# Side-chain replacements in a minibinder against a clostridial DUF4143 protein

The target is a DUF4143 domain-containing protein from Clostridia.

Target sequence: MNATQAEMKVLIAAISALRTPAIPGEYDIHQQIALALQQAQVDFTHEYRLGPRRRIDFRAGRIGIEVKKGRPVTSQLLTQLRKYLESEDLDGMIVVTQRAVNLPATIYGKPVYLLSLNRLWGVALP

Starting minibinder sequence: GNMILNPKNPEHLKIAEEVRKELLEKFGIKGFEILKAAFEKDDEELQLARFGISDYLIAFTKEKFGIEAENFVHQVIYYIISQ

Here is the predicted structure of the unmutated complex.
Amino acid sequence: MNATQAEMKVLIAAISALRTPAIPGEYDIHQQIALALQQAQVDFTHEYRLGPRRRIDFRAGRIGIEVKKGRPVTSQLLTQLRKYLESEDLDGMIVVTQRAVNLPATIYGKPVYLLSLNRLWGVALP
Amino acid sequence: GNMILNPKNPEHLKIAEEVRKELLEKFGIKGFEILKAAFEKDDEELQLARFGISDYLIAFTKEKFGIEAENFVHQVIYYIISQ
């Protein structure tokens, strides 16, 4: 397992430890991810600037994390991920969605991993 | 930055309300609309506009509350626009 895969495994485990909110609609997904990273003692930047006109939801280590609410259009999501992974600041990405979508395993040789909240929590979110 | 917005913490909610008021007073409803649109679209001009508003609110929060944690301010902004 290379260094990038090891970093991603830590982040995936941290986010996968999230629990279904007790009261529907009380928690924001961004705040849930920030809490998960804090609980795993992971340093992160929320709203990391990839350039003068571009940002990603989170960066932890050299891994970007992007949250997509609802059901993203796959072609638009792929266009966005390509733009993000052009950055020298990122070696890989985790995409957190409510519903699973089909993504390539790598973009520009950089690993891409999808976390579906519906599959993780076993309940469809509103 | 390690400080995280806790929506159950009344001090955090007070800060969030002050940030919301400042956003509306300084940038009007258009500022709110820019922040929401920038979250939904990968548009470089919207991100640039968002950065200007975010930088202002970060400076405002530091000046008013002594909070230097940019992570916290970004979480407050996201909380505000998600309501």
């Amino acid at each position: 397992m290379n260094a990038t895969q090891a970093e991603m495994k830590v982040l995936i485990a941290a986010i996968s430890a999230l629990r279904t909110p007790a009261i529907p609609g009380e928690y924001d997904i961004h705040q849930q991810i920030a809490l998960a990273l804090q609980q795993a003692q992971v340093d992160f930047t929320h709203e990391y600037r990839l350039g003068p006109r571009r940002r990603i939801d989170f960066r932890a280590g050299r891994i970007g994390i992007e949250v997509k609410k609802g059901r993203p259009v796959t072609s638009q999501l792929l266009t966005q991920l390509r733009k993000y992974l052009e950055s020298e600041d990122l070696d890989g990405m985790i995409v957190v969605t409510q519903r699973a979508v089909n993504l390539p395993a790598t973009i520009y040789g950089k690993p891409v991993y999808l976390l579906s909240l519906n599959r993780l929590w076993g309940v469809a979110l509103p | 930055g390690n400080m995280i917005l806790n929506p159950k913490n009344p001090e955090h909610l007070k800060i969030a309300e002050e940030v919301r008021k400042e956003l509306l007073e300084k940038f009007g409803i258009k500022g709110f609309e820019i922040l929401k649109a920038a979250f939904e679209k990968d548009d470089e001009e919207l991100q640039l506009a968002r950065f200007g508003i975010s930088d202002y609110l970060i400076a405002f929060t530091k000046e008013k509350f002594g909070i230097e944690a940019e992570n916290f301010v970004h979480q407050v902004i996201y909380y505000i626009i998600s309501q």

All structures and outcomes here are computed predictions of the interface, not laboratory measurements.

## 1. N2S+L5V+E45M

In the starting binder, Asn2 makes a backbone hydrogen bond to target Gln38, Leu5 grazes target Gln31, and Glu45, in helix 3, forms a salt bridge with target Arg53. With these replacements the modelled interface deteriorates, leaving the starting sequence as the current lead.

Binder Val5 and His74 gain hydrogen bonds to target Gln31 and His46, respectively, but Ser2 has no stable partner, Met45 only brushes target Arg53, and binder Asp42 loses its packing against target Gln80. The losses, including the charge pair, probably outweigh the gains.

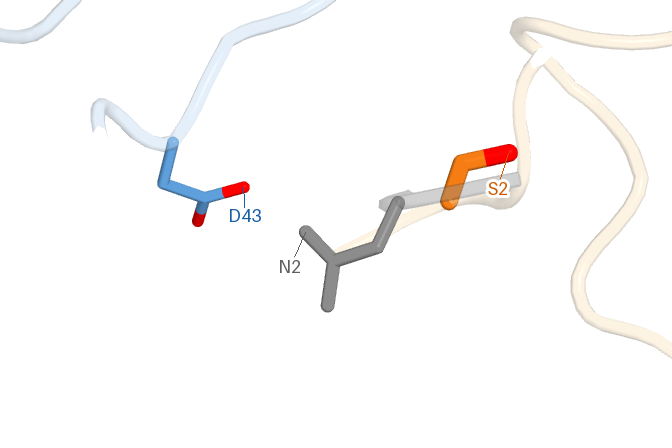
N2S near target Asp43, with the old side chain in gray, the new one in orange and the target in blue. Only one of the repeated predictions is pictured each time, with dashes for its possible hydrogen bonds; the discussion ignores those that don't recur across predictions.

## 2. L5V+E44Q+F51L

Binder Leu5 skims target Gln31, Glu44 lies against target Arg53 and pairs with Arg54, and Phe51 rests on target Arg49, Pro52, Arg53 and Arg55. The replacements are predicted to impair binding severely. The binder cannot be placed reliably, so new contacts are unknown, but removing both a negative charge and an aromatic face plausibly suits this arginine-rich patch poorly.

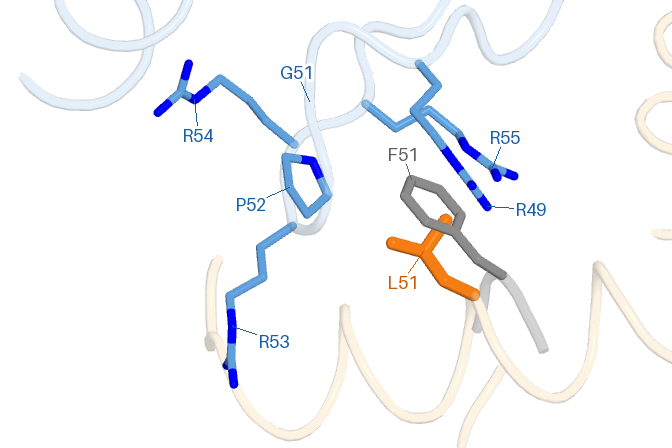
F51L beside target Arg49 and the stretch from Gly51 to Arg55.

## 3. L48Y+D55Y+H74R

In binder helix 3, Leu48 contacts target Arg53 and Asp55 forms a salt bridge with target Arg49; in helix 4, His74 sits against target His46 and Glu47. The modelled interface deteriorates sharply, and no dependable arrangement emerges. Removing an acid and adding an arginine may be unfavorable so near the target's own arginines, and the bulky tyrosines could also interfere.

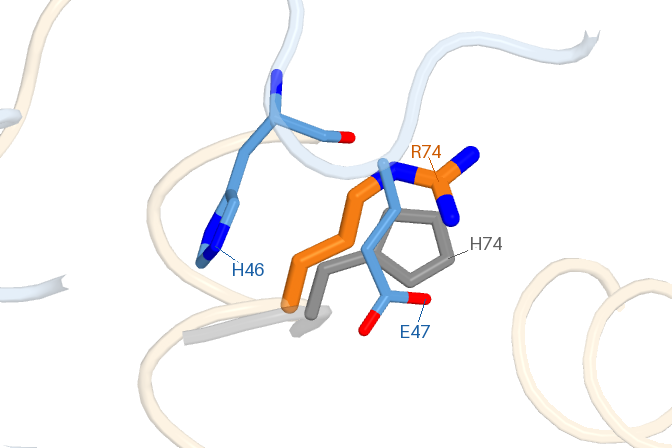
H74R with target His46 and Glu47.

## 4. D42L+E45Q+N71E

The binder's loop residue Asp42 touches target Gln80 and pairs with Lys83, Glu45 pairs with target Arg53, and Asn71 hydrogen-bonds to the target backbone at Phe44 and His46. Predicted binding is greatly impaired, and the binder's position becomes uncertain. Neither Leu42 nor Gln45 can form a salt bridge, and glutamate lacks the hydrogen-bond donor of the asparagine amide, so any of these replacements could contribute.

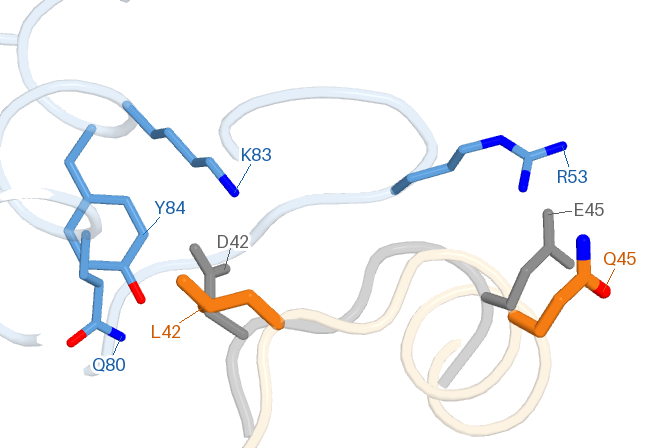
D42L+E45Q laid onto the earlier design's pose, with target Arg53, Gln80, Lys83 and Tyr84.

## 5. L5S+E45R+Y78R

Binder Leu5 lightly touches target Gln31, Glu45 pairs with target Arg53, and Tyr78, in helix 4, leans on target His30. Replacing them causes a large deterioration of the modelled interface. There is no trustworthy complex to inspect, although the charge reversal at position 45 would be expected to repel target Arg53.

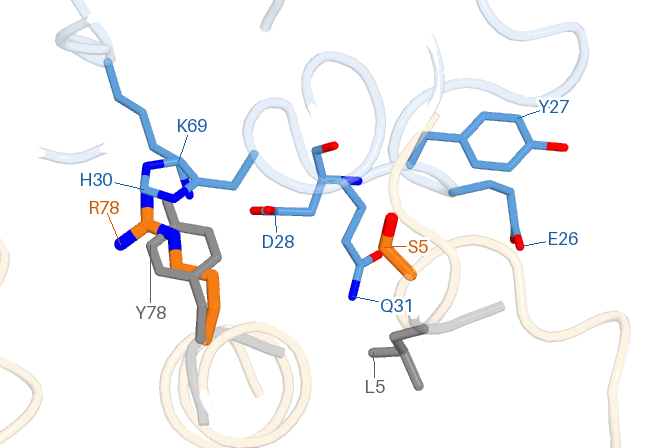
Y78R+L5S superimposed on the earlier design's pose, with target Glu26, Tyr27, Asp28, His30, Gln31 and Lys69.

## 6. I4Y+H74R

Ile4, in the binder's N-terminal loop, fits against Ala34, Leu35 and Gln38 on a target helix, while binder His74 meets target His46 and Glu47. This pair is predicted to impair binding, and the docking is unresolved. Tyrosine may be too large for the small, partly nonpolar patch, but H74R, shared with design 3, could equally be responsible.

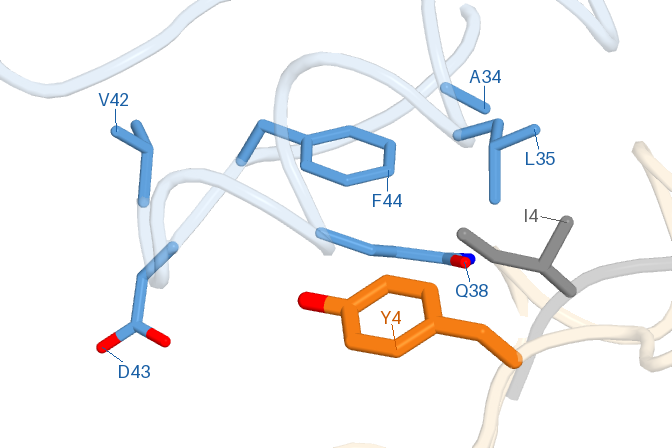
I4Y among target Ala34, Leu35, Gln38, Val42, Asp43 and Phe44.

## 7. P7V+D55S+Y79D

Binder Pro7 and Tyr79 both make marginal contact with target Gln31, and Asp55 pairs with target Arg49. Here the modelled interface deteriorates markedly, leaving no reliable placement. Serine cannot sustain the salt bridge, and the new Asp79 might be repelled by nearby target Asp28.

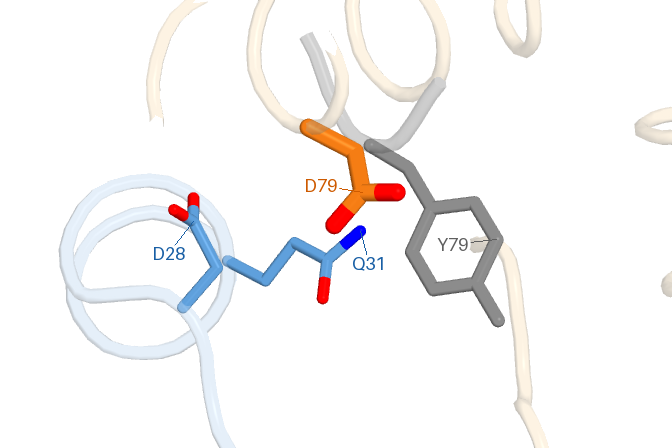
Y79D laid onto the earlier design's pose, with target Asp28 and Gln31.

## 8. L5N+D42N+Y79L

Binder Leu5 and Tyr79 just reach target Gln31, whereas Asp42 engages target Gln80 and Lys83. The design is predicted to impair binding, and its contacts cannot be assigned with confidence. Neutralizing the partner of target Lys83 is one possible cost, inseparable here from the other replacements.

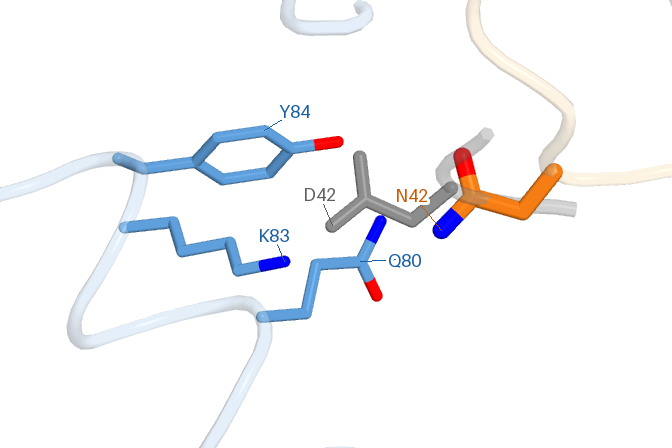
D42N with target Gln80, Lys83 and Tyr84.

## 9. P7I+F39M

The binder's loop residue Pro7 grazes target Gln31, and Phe39, in helix 2, brushes target His30 and Arg55. The modelled interface improves, and both replacements pass into the current lead.

Ile7 now lies against target Tyr27, Met39 skims target Glu26, and binder Gln47 gains contact with target Arg55. A branched hydrocarbon against an aromatic ring is a plausible benefit, though Met39 may contribute by letting its neighbors settle differently.

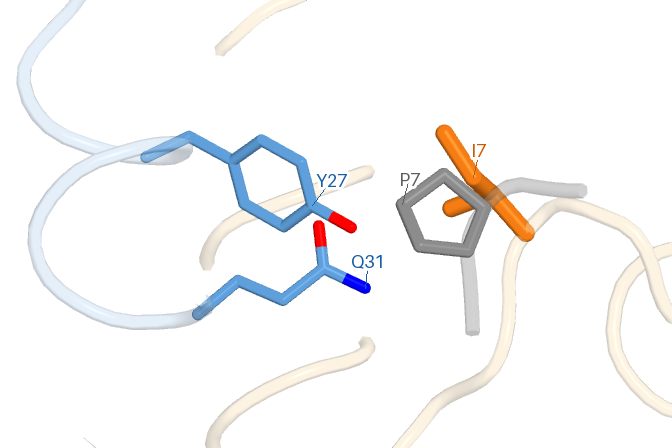
P7I with target Tyr27 and Gln31.

## 10. F51L+S82D

Binder Phe51 spans target Arg49, Pro52, Arg53 and Arg55, while Ser82, near the end of helix 4, scarcely reaches target Tyr27. Relative to the current lead, predicted binding is impaired.

Leu51 keeps target Arg49 and Arg55 but loses Pro52 and Arg53, and binder Gln47 parts from target Arg55. Asp82 contacts target Gly25, Glu26 and Tyr27, hydrogen-bonding to the backbone of the latter two, which binder Tyr78 also reaches. These additions apparently fail to compensate for losing the broad phenyl ring, or the aspartate carries a cost of its own.

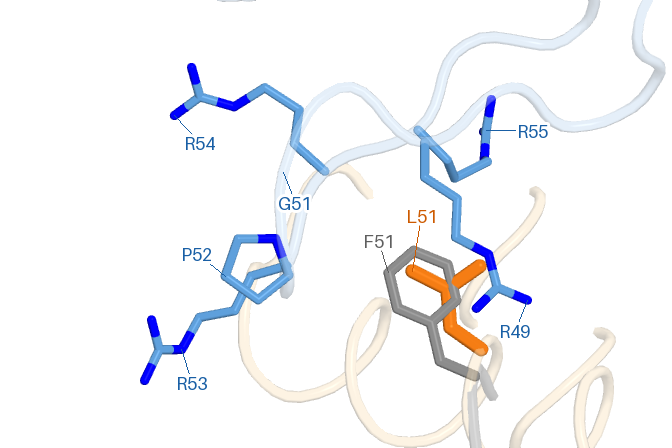
F51L with target Arg49, Gly51, Pro52, Arg53, Arg54 and Arg55.

## 11. I7N+D42Y+H74P

Binder Ile7 contacts target Tyr27, Asp42 meets target Gln80 and Lys83, and His74 rests on target His46 and Glu47. A steep deterioration of the modelled interface follows, with no credible docking. Proline probably disturbs helix 4, while the other replacements remove a nonpolar side chain and a charge.

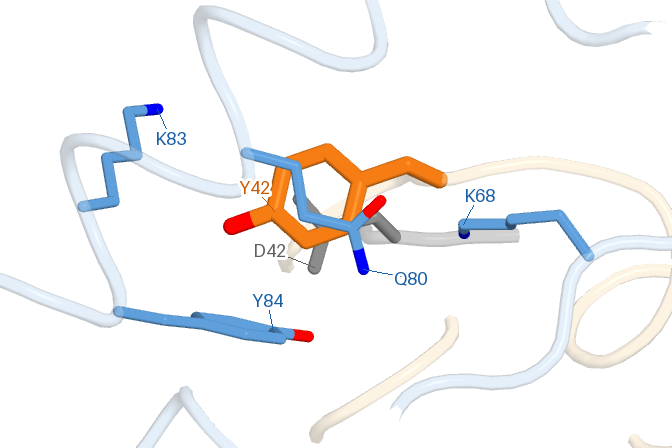
D42Y with target Lys68, Gln80, Lys83 and Tyr84.

## 12. A69S+H74Y+Q75G

The binder's loop residue Ala69 has no consistent target partner. In helix 4, His74 contacts target His46 and Glu47, and Gln75 lightly touches target Tyr27, Ala34, Phe44 and His46. The replacements are predicted to improve binding greatly, and all three enter the current lead.

Tyr74 retains the histidine's contacts and adds a hydrogen bond to target Arg49. Gly75 grazes target Gln31 and His46, and Ser69 stays uninvolved. The longer, hydroxyl-bearing ring may account for the gain, as may room freed at position 75. Binder Asp42 loses its salt bridge to target Lys83, suggesting that this pairing is dispensable.

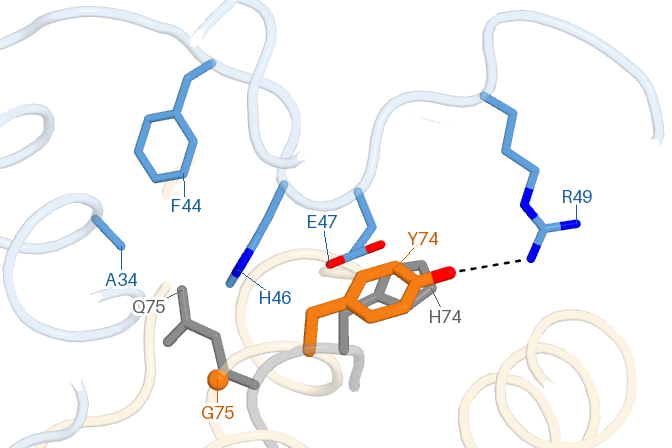
H74Y+Q75G with target Ala34, Phe44, His46, Glu47 and Arg49.

## 13. N2E+L48M

In the current lead, Asn2 makes its backbone hydrogen bond to target Gln38, and Leu48 only brushes target Pro52 and Arg53. The modelled interface deteriorates severely, and the binder has no well-defined placement. Such modest original contacts do not explain the size of the effect.

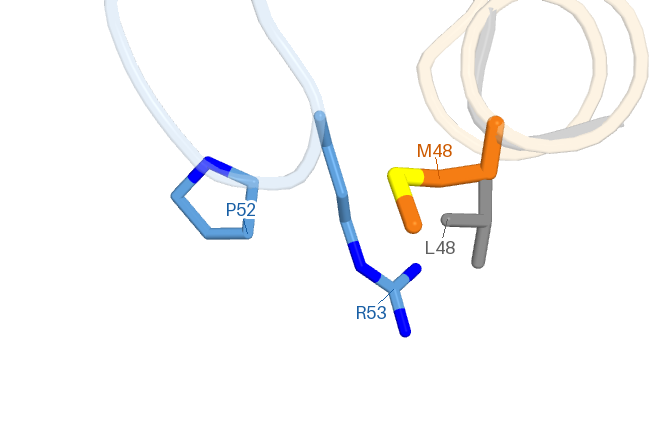
L48M overlaid on the earlier design's pose, with target Pro52 and Arg53.

## 14. N2H+D42L+Y78Q

Binder Asn2 bonds to target Gln38, and Asp42 touches target Gln80. Binder Tyr78 by now covers target His30, His46 and Glu47, with a hydrogen bond to the last. The prediction is a large impairment of binding.

Gln78 keeps the target His30 contact and the hydrogen bond but no longer lies against target His46 and Glu47, suggesting that the ring itself matters. Leu42 still touches target Gln80. His2, however, loses the backbone bond and binder Ile7 leaves target Tyr27, so a loosened N-terminal loop may share responsibility.

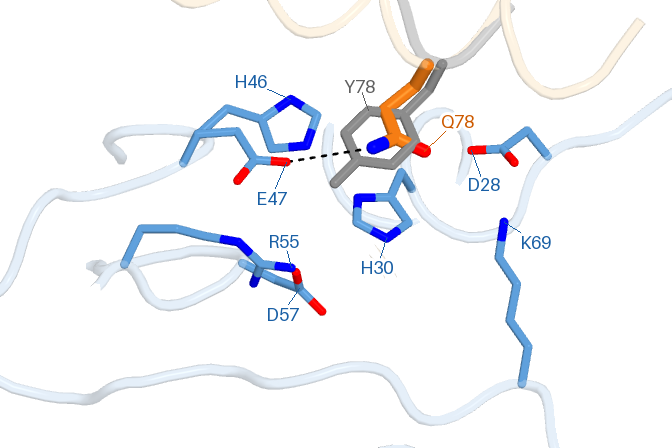
Y78Q with target Asp28, His30, His46, Glu47, Arg55, Asp57 and Lys69.

## 15. E44Q+Y79R

Binder Glu44 contacts target Arg53 and forms a salt bridge with Arg54, while Tyr79 skims target Gln31. The modelled interface deteriorates greatly, leaving the geometry uncertain. Both replacements make the binder more positive, which probably disfavors this arginine-rich site. As in design 2, the effect of E44Q is not isolated.

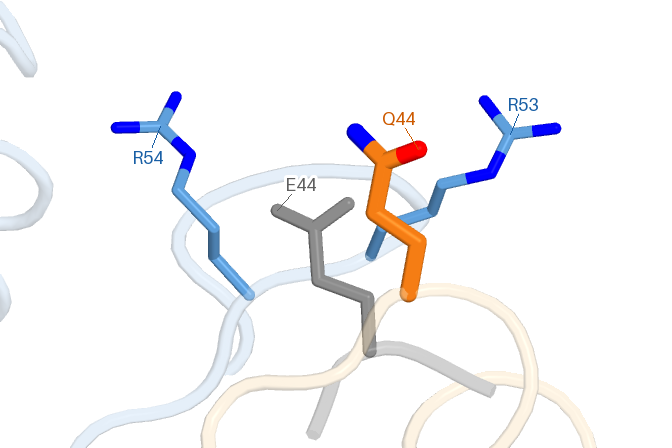
E44Q beside target Arg53 and Arg54.

## 16. K30E+G52A+S54D

Binder Lys30, in helix 2, and Gly52, in helix 3, make no lasting target contact; Ser54 grazes target Arg49. This design is predicted to improve binding and becomes the current lead, with all three replacements retained.

The contacts offer no explanation, since Glu30 and Ala52 remain outside the interface and Asp54 still only grazes target Arg49. Added negative charge may complement the target's arginines at a distance, and alanine may stabilize the helix better than glycine.

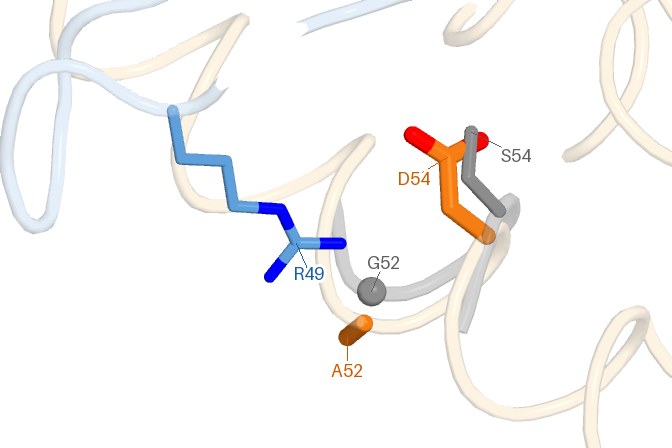
S54D+G52A near target Arg49.

## 17. I4M+E45M+F51V

Binder Ile4 sits against target Ala34, Leu35 and Gln38, Glu45 pairs with target Arg53, and Phe51 covers target Arg49, Pro52, Arg53 and Arg55. Predicted binding is heavily impaired.

The binder docks differently, with Met4 against target Ala105 and Tyr113, Val51 against target Arg99, and Met45 lacking a stable partner. Altering several anchors at once probably makes the original site less favorable.

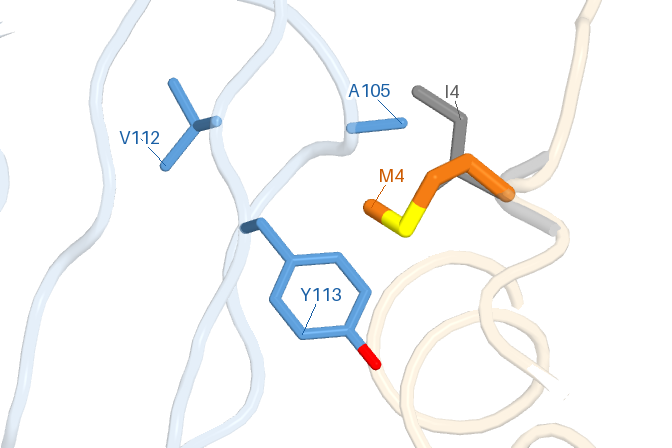
I4M with target Ala105, Val112 and Tyr113, the old binder laid onto the new pose.

## 18. I29E+G75Q

Binder Ile29, in helix 2, has no persistent target contact, and Gly75 lightly touches target Gln31 and His46. The modelled interface deteriorates sharply, so the current lead is unchanged.

The binder shifts, and Gln75 meets target Pro104 and Ala105 and hydrogen-bonds to the backbone of Val112. Binder Glu45 loses its salt bridge to target Arg53, and Ser82 its hydrogen bond to target Asp28. Earlier leads accommodate Gln75 at the original site, so any crowding would depend on later replacements such as H74Y. Alternatively, Glu29 may disturb the binder's own packing.

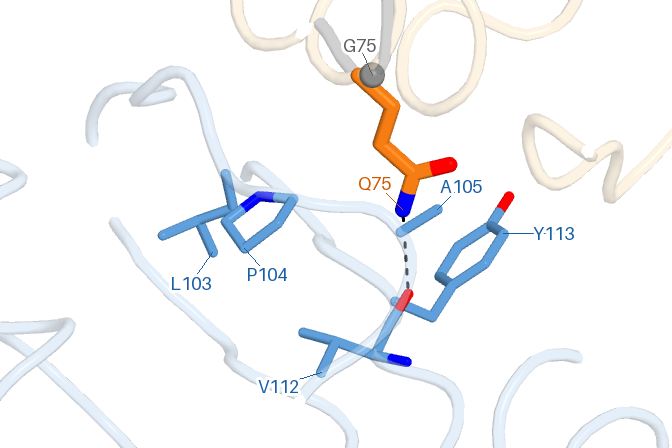
G75Q with target Leu103, Pro104, Ala105, Val112 and Tyr113, the old binder laid onto the new pose.

## The final design and what the predictions favor

Design 16 is the best overall. It carries P7I+K30E+F39M+G52A+S54D+A69S+H74Y+Q75G, and its interface is confidently modelled and greatly improved over the start.

Final minibinder sequence: GNMILNIKNPEHLKIAEEVRKELLEKFGIEGFEILKAAMEKDDEELQLARFAIDDYLIAFTKEKFGIESENFVYGVIYYIISQ

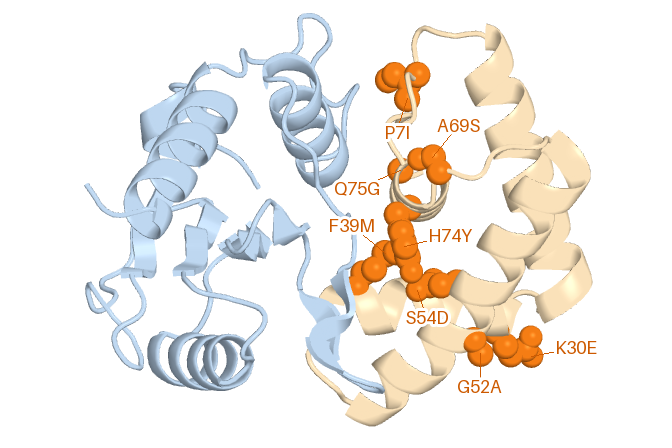
The final complex, with the target in pale blue, the binder in pale orange and side chains that differ from the start as orange spheres.

The predictions favor an acidic helix 3 facing the target's arginines, with binder Glu44, Glu45 and Asp55 paired to target Arg54, Arg53 and Arg49, respectively. A broad aromatic ring at binder position 51 covers this patch, supported by Gln47 and Leu48, while binder Arg50 pairs with target Glu47.

On binder helix 4, they favor an amide at 71 to bond with the target backbone, tyrosines at 74 and 78 to combine ring packing with hydrogen bonds to target Arg49 and Glu47, and glycine at 75 alongside Tyr74. In the N-terminal loop, they favor keeping Asn2, with branched nonpolar side chains at 4 and 7 against target Leu35 and Tyr27 and their neighbors.

Designs that remove the acids of helix 3, add arginines, give up the rings at 51 or 78, or put proline in helix 4 all fare worse in prediction. Because every design combines replacements, these preferences remain inferences about individual positions.